# A nanobody against a DUF4406 domain-containing protein

The nanobody covers a patch where a helix runs beside a β-strand on its target, a DUF4406 domain-containing protein from Bacteroidales. The helix displays small side chains bordered by charged ones, and the strand offers backbone hydrogen bonding and some nonpolar surface.

Target sequence: MVVYISLPITGFPLAEAKRKAEAVKVEIASHGHDVITPFDVCPEENMPYSYYMGKDIMALLECDAVYFLHGWEKSKGCLLEYSAARIYGKRTMFEKTQRKDVEKKQDKVEEQSIKR

Starting nanobody: QVQLQESGGGLVQAGGSLRLSCAASGGISGITYMGWFRQAPGKEREFVAASNLRENSTYYADSVRGRFTISRDNAKNTVYLEMNSLKPEDTAVYYCAALKLTPLSGGVLRAEVFWGQGTQVTVSS

In silico complex, binder last:
């Protein structure tokens, strides 16, 4: 498959986003998939956001699948890419969260505390 | 065709250290990354560490960051994984991998992957 990697970039240190994209690129490629990141689509710097987003959407629509990294739900770019993937029938895959179920455990305790 | 030979696995107590080696031979031209993956019994193979051979950069899985160090000796076409502060959860077969990423149109990278045979690392409590 050709897999497009969708990750939050705006509002994050650029070096961290690039580092994360490279690690995921290695992981996806290790399964024998062809791979593309936003940084591979547009290596150019200092372009308007619309330039990057437009190029990224074009690349996504030519891919077979989209792999969404942690934090994608809070990123406008990733949400747009998710919508495009859903509308145009791309397979969607998600990076697994490593967060423990502390929130679920806390909700359960609170639920038991207020039970009547 | 690229051939990878791992060595350095073994049995070690928790808190201990091991150094894995992976020597590459054959058609190594165009290899972009060399790195390590691991597979514990009943689990999927997971990424551990990689070195980008063209940019001299290194990448680590979060579970090993700060404990493991990947390095290389370009003269010998060898990468090393120094594993410190080992935990029982690090027990796995460790595989060396070489990835050739070839640019296609539109920024797509075609992937070719070459695997070693694996070396067992066992960390006892």
């Amino acid at each position: 498959m050709v897999v497009y990697i969708s990750l939050p970039i705006t509002g994050f240190p650029l070096a961290e986003a690039k580092r994360k994209a490279e690690a995921v690129k290695v992981e996806i490629a290790s399964h024998g998939h062809d791979v593309i990141t936003p940084f591979d689509v547009c290596p150019e710097e200092n372009m308007p956001y619309s330039y990057y987003m437009g190029k990224d959407i074009m690349a996504l629509l030519e891919c077979d699948a989209v792999y969404f990294l942690h934090g994608w739900e809070k990123s406008k770019g990733c949400l747009l890419e998710y919508s495009a993937a859903r509308i145009y029938g791309k397979r969607t895959m998600f990076e697994k969260t490593q967060r423990k179920d502390v929130e679920k455990k806390q909700d359960k305790v609170e639920e038991q505390s207020i039970k009547r | 065709q690229v051939q990878l030979q791992e060595s350095g696995g073994g049995l070690v107590q928790a808190g201990g250290s091991l150094r894995l080696s992976c020597a590459a031979s054959g058609g190594i031209s165009g290899i972009t990354y060399m790195g390590w993956f691991r597979q514990a019994p009943g689990k999927e193979r997971e990424f551990v560490a990689a070195s980008n051979l063209r940019e001299n950069s290194t990448y680590y899985a979060d579970s090993v960051r700060g404990r493991f160090t990947i390095s290389r000796d370009n003269a010998k076409n060898t990468v090393y994984l120094e594993m410190n502060s080992l935990k029982p959860e690090d027990t796995a077969v460790y595989y060396c991998a070489a990835l050739k990423l070839t640019p296609l149109s539109g920024g797509v990278l075609r992937a070719e992957v070459f695997w070693g045979q694996g070396t067992q690392v066992t960390v006892s409590s």

Residues are numbered sequentially along each chain, without an antibody numbering scheme. All structures and outcomes here are computed predictions, untested by experiment.

At the start, binder Y33, F37, F47, A50 and L99 surround V26 of the target helix. Binder Y33 also hydrogen bonds to target E22, and binder F37, V113 and W115 meet target S30. The binder's third complementarity-determining loop, CDR3, extends across to target strand residues V2, D34, V35 and I36. Each trial is made from, and compared with, the best design so far, called the baseline.

## 1. A111→Y

A111→Y in CDR3 is predicted to impair binding severely. The alanine rests against target A29 and makes a backbone hydrogen bond to target D34. Tyrosine reaches target K25, A29 and V35, but the hydrogen bond disappears and binder L99 loses its contact with target A29. The ring may be too bulky to fit without displacing its neighbours.

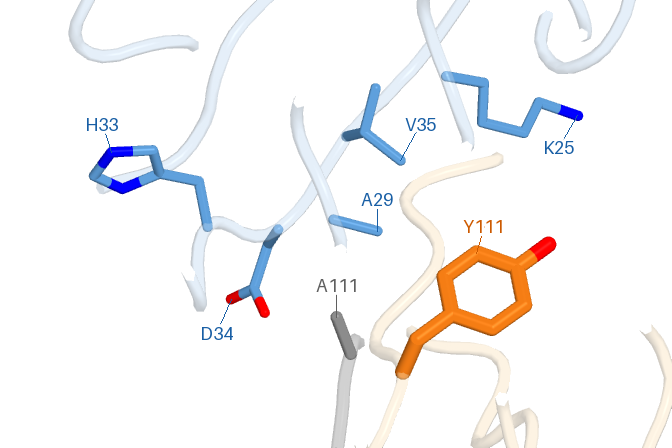
A111→Y near target K25, A29, D34 and V35, with the old side chain gray, the new one orange and target residues blue. Here and below, any dashes link polar atoms that lie close in one sampled model; the description keeps to bonds found in a majority of the models.

## 2. G106→V + A111→V

The CDR3 pair G106→V + A111→V is predicted to be strongly deleterious. In the baseline, G106 grazes target I36 and V41, while A111 meets target A29 and D34. The variant cannot be placed reliably on the target. Two β-branched side chains might distort the loop, but their effects cannot be separated.

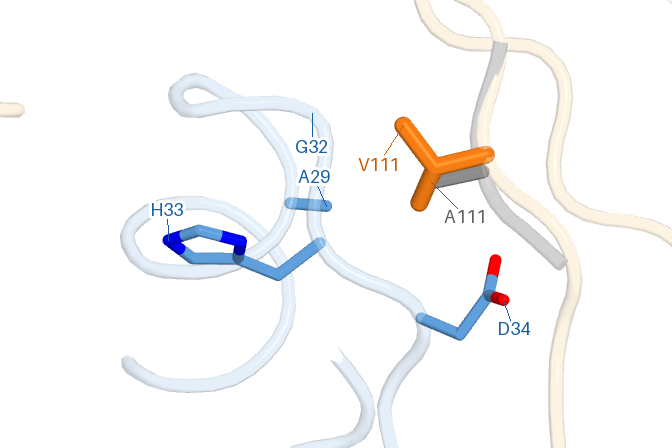
A111→V beside target A29, G32, H33 and D34.

## 3. Y59→T

With Y59→T in CDR2, predicted affinity is much lower. The tyrosine lies across R19, E22 and A23 of the target helix, whereas the threonine variant has no dependable bound model. A short side chain probably cannot span a helical turn as the aromatic ring does.

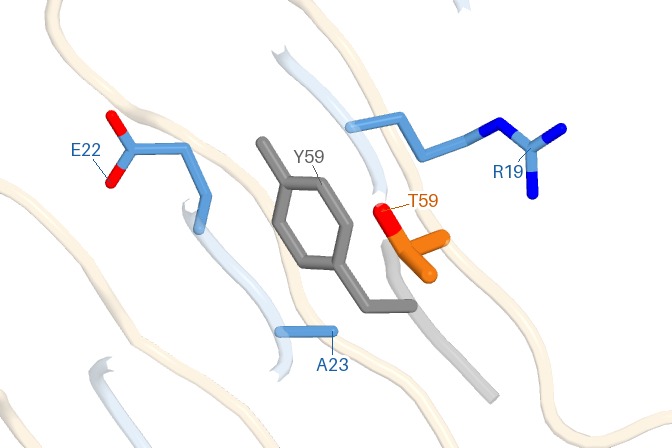
Y59→T with target R19, E22 and A23.

## 4. S105→R + V108→I

S105→R + V108→I, both in CDR3, is predicted to improve binding. Serine has no consistent target partner, while arginine forms a salt bridge with target E62. Isoleucine keeps valine's contacts with target V2 and I36 and brings an extra carbon to this nonpolar patch. Charge pairing, fuller packing or both could account for the gain. Both replacements enter the baseline.

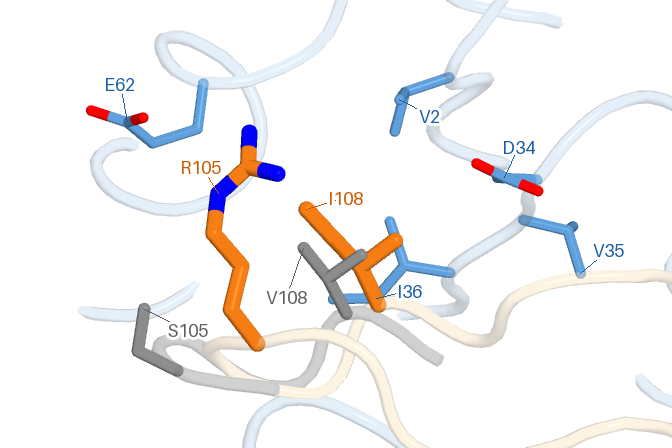
S105→R + V108→I with target V2, I36 and E62.

## 5. A111→P

A111→P is far inferior to the new baseline by the score. Alanine contacts target A29 and D34, but no trustworthy complex emerges with proline, leaving no new contacts to explain the result. Proline restricts backbone rotation and lacks an amide hydrogen, which may be hard to accommodate in this version of the loop.

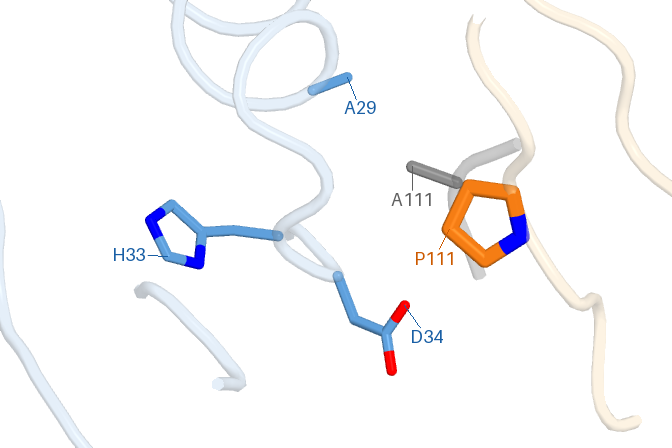
A111→P laid onto the earlier design's pose, near target A29, H33 and D34.

## 6. R110→Y

R110→Y in CDR3 is predicted to impair binding greatly. Arginine lies against target D34, while the tyrosine variant's placement is uncertain. Removing a flexible, positive side chain from beside a carboxylate is a plausible cause.

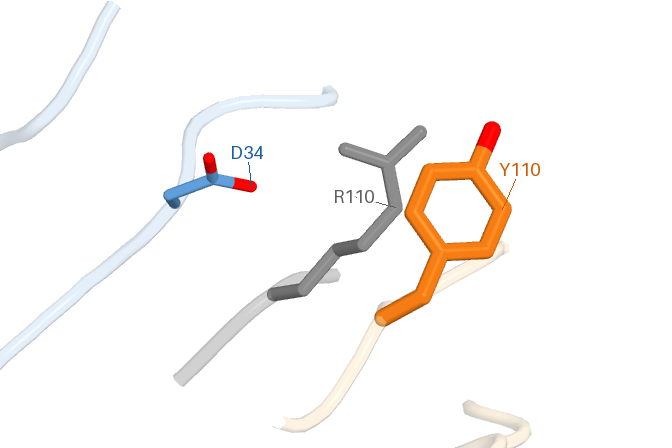
R110→Y superimposed on the earlier design's pose, with target D34.

## 7. E55→R + A111→P

Predicted affinity is far lower for E55→R + A111→P. Binder E55, in CDR2, has no persistent target contact, and A111 meets target A29 and D34. The variant yields no reliable binding geometry. Proline alone is already deleterious on this baseline, so the trial shows only that the charge reversal does not rescue it.

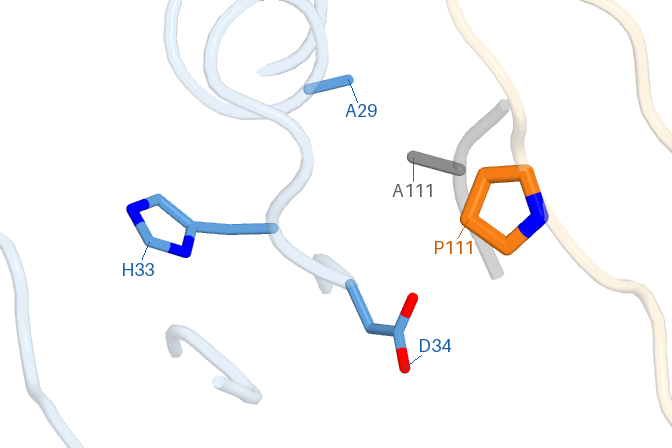
A111→P overlaid on the earlier design's pose, beside target A29, H33 and D34.

## 8. L109→F

L109→F in CDR3 is predicted to be neutral. Both residues lean on target K25 and share a backbone-to-backbone hydrogen bond with target V35, an interaction that needs no particular side chain. The ring also touches target D40, without evident benefit. The baseline keeps leucine.

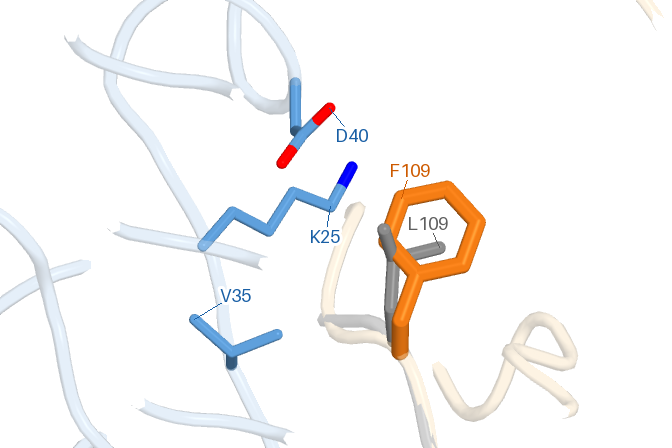
L109→F with target K25, V35 and D40.

## 9. L99→I

L99→I, near the start of CDR3, is predicted to be beneficial. Both isomers sit against target V26 and A29, so the contacts alone do not explain the gain. Branching closer to the backbone may refine the fit or steady the base of the loop. I99 is carried forward.

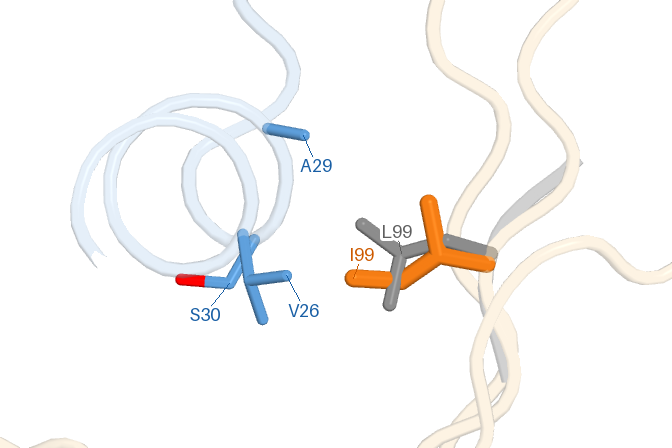
L99→I with target V26, A29 and S30.

## 10. G107→S

G107→S in CDR3 is predicted to be highly deleterious. Glycine only brushes target V35, I36 and D40, whereas serine presses against I36. Elsewhere, binder L104 gains contact with target D34, and binder R105 hydrogen bonds to the backbone of target E62. These additions do not explain the loss; the loop may need a backbone conformation that glycine adopts most easily.

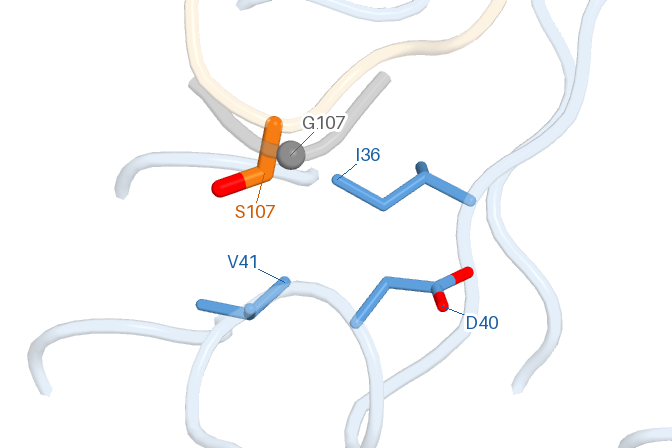
G107→S with target I36, D40 and V41.

## 11. G107→W

G107→W gives a much lower predicted affinity. In place of glycine's glancing contacts, the indole spreads over target I36, V41, M58 and A59. However, binder I108 leaves target I36, and binder L109 leaves target K25. The large side chain appears to win new surface at the expense of established packing.

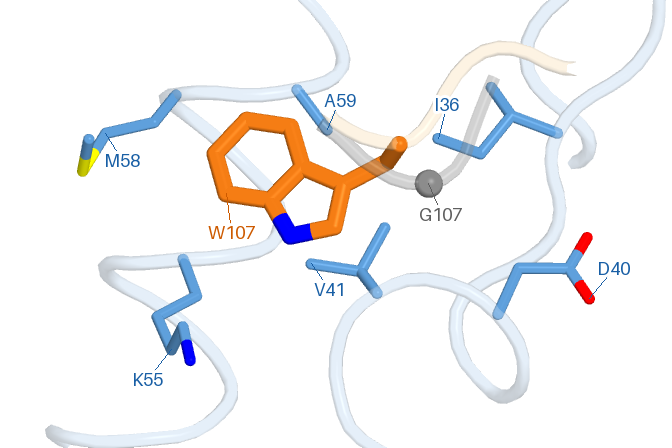
G107→W with target I36, V41, M58 and A59.

## 12. G107→T

G107→T is predicted to impair binding sharply. Like glycine, threonine only skims the target, here at I36, D40 and V41. Binder R105 gains a hydrogen bond to the backbone of target E62, but binder L101 and L109 lose target K25, and binder I108 loses target I36. With small, branched and aromatic replacements all unfavorable, the position seems to need glycine's flexibility or minimal size.

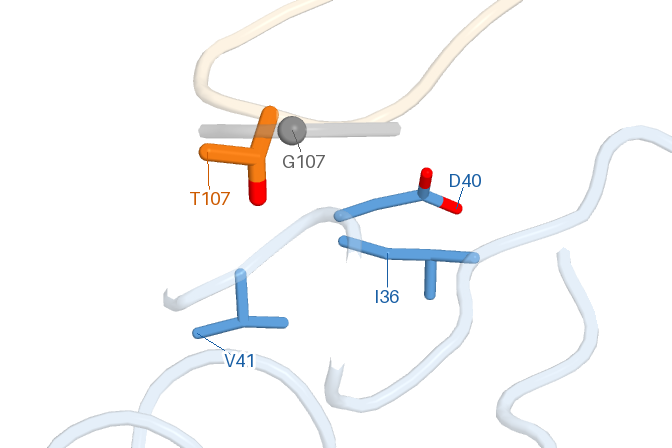
G107→T beside target I36, D40 and V41.

## 13. R105→E + G107→N

R105→E + G107→N is inferior by the score. In this baseline R105 has only marginal contact with target E62, and glutamate finds no steady partner. Asparagine replaces glycine's light contacts with a hydrogen bond to the backbone of target D40. Repulsion from target E62 or the loss of glycine could outweigh that bond, but neither is isolated here.

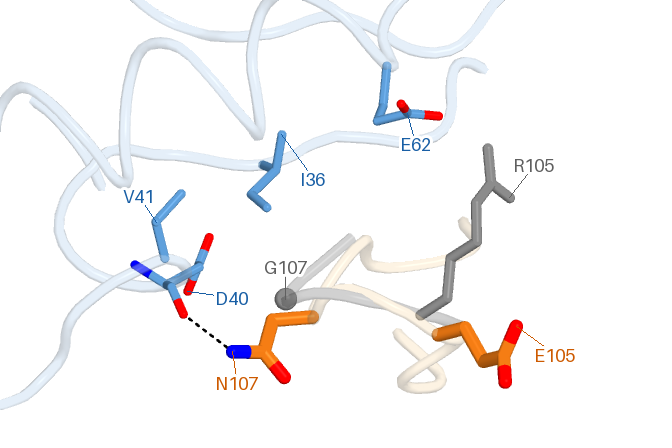
R105→E + G107→N with target I36, D40, V41 and E62.

## 14. A111→P

On the current baseline, A111→P is predicted to improve binding. Proline gives up the backbone hydrogen bond to target D34, keeps target A29, and adds target G32 and H33, in the loop linking helix to strand. Binder I99 loses target V26, and binder L101 loses target K25.

This variant differs from that of trial 5 only by L99→I, so proline's predicted effect depends on binder position 99. Both positions touch target A29, and isoleucine may let CDR3 settle where the proline ring fits. P111 joins the baseline.

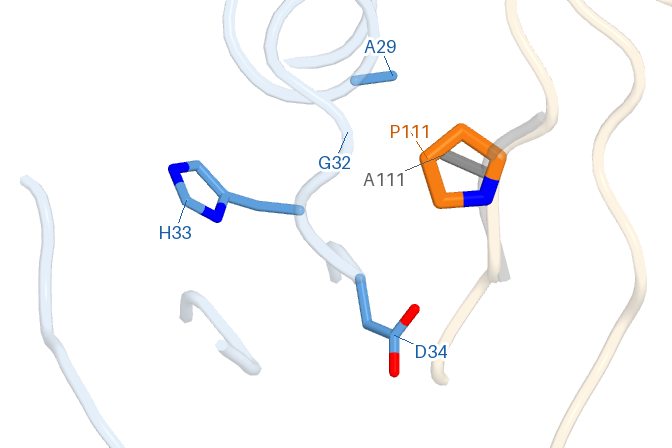
A111→P with target A29, G32, H33 and D34.

## 15. S57→G

S57→G in CDR2 leaves predicted affinity essentially unchanged. Neither residue makes sustained contact with the target, which probably explains the tolerance. Serine is retained.

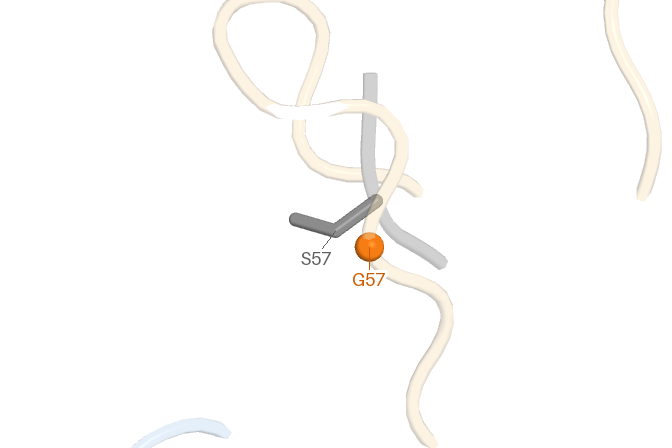
S57→G, with no target residue close enough to be drawn.

## The resulting design

The best design is that of trial 14, carrying L99→I + S105→R + V108→I + A111→P. It is far superior to the start by the score, and its interface is modelled with confidence.

Final nanobody: QVQLQESGGGLVQAGGSLRLSCAASGGISGITYMGWFRQAPGKEREFVAASNLRENSTYYADSVRGRFTISRDNAKNTVYLEMNSLKPEDTAVYYCAAIKLTPLRGGILRPEVFWGQGTQVTVSS

Its model also shows salt bridges from two unchanged binder residues: R110 to target D34, and framework E44 to target K96. Binder R65 remains near the like-charged target R19, a pairing no trial tests.

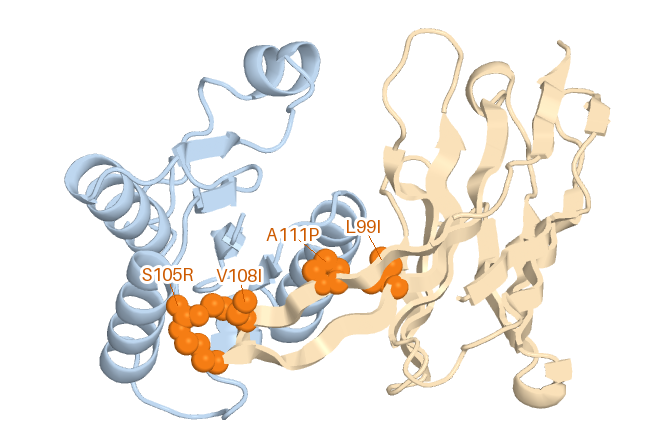
The final complex, with the target pale blue, the binder pale orange and side chains that differ from the start as orange spheres.

## What this target wants from a binder

The predictions favor aromatic and aliphatic cover for the target helix. Binder Y33, F37, F47 and A50 enclose target V26, and binder V113 and W115 meet target S30, though none is varied here. At binder position 59, tyrosine is much preferred to threonine.

In CDR3, they favor isoleucine at 99 against target A29, and proline at 111 when that isoleucine is present. Binder position 109 accepts leucine or phenylalanine while its backbone pairs with target V35. Arginine suits 110, beside target D34. Arginine at 105, facing target E62, and isoleucine at 108, over target V2 and I36, are favored as a pair.

The predictions argue against replacing binder G107, putting tyrosine at 110 or 111, combining V106 with V111, or pairing P111 with L99. They favor side chains that fit the loop's shape over those that simply touch more of the target.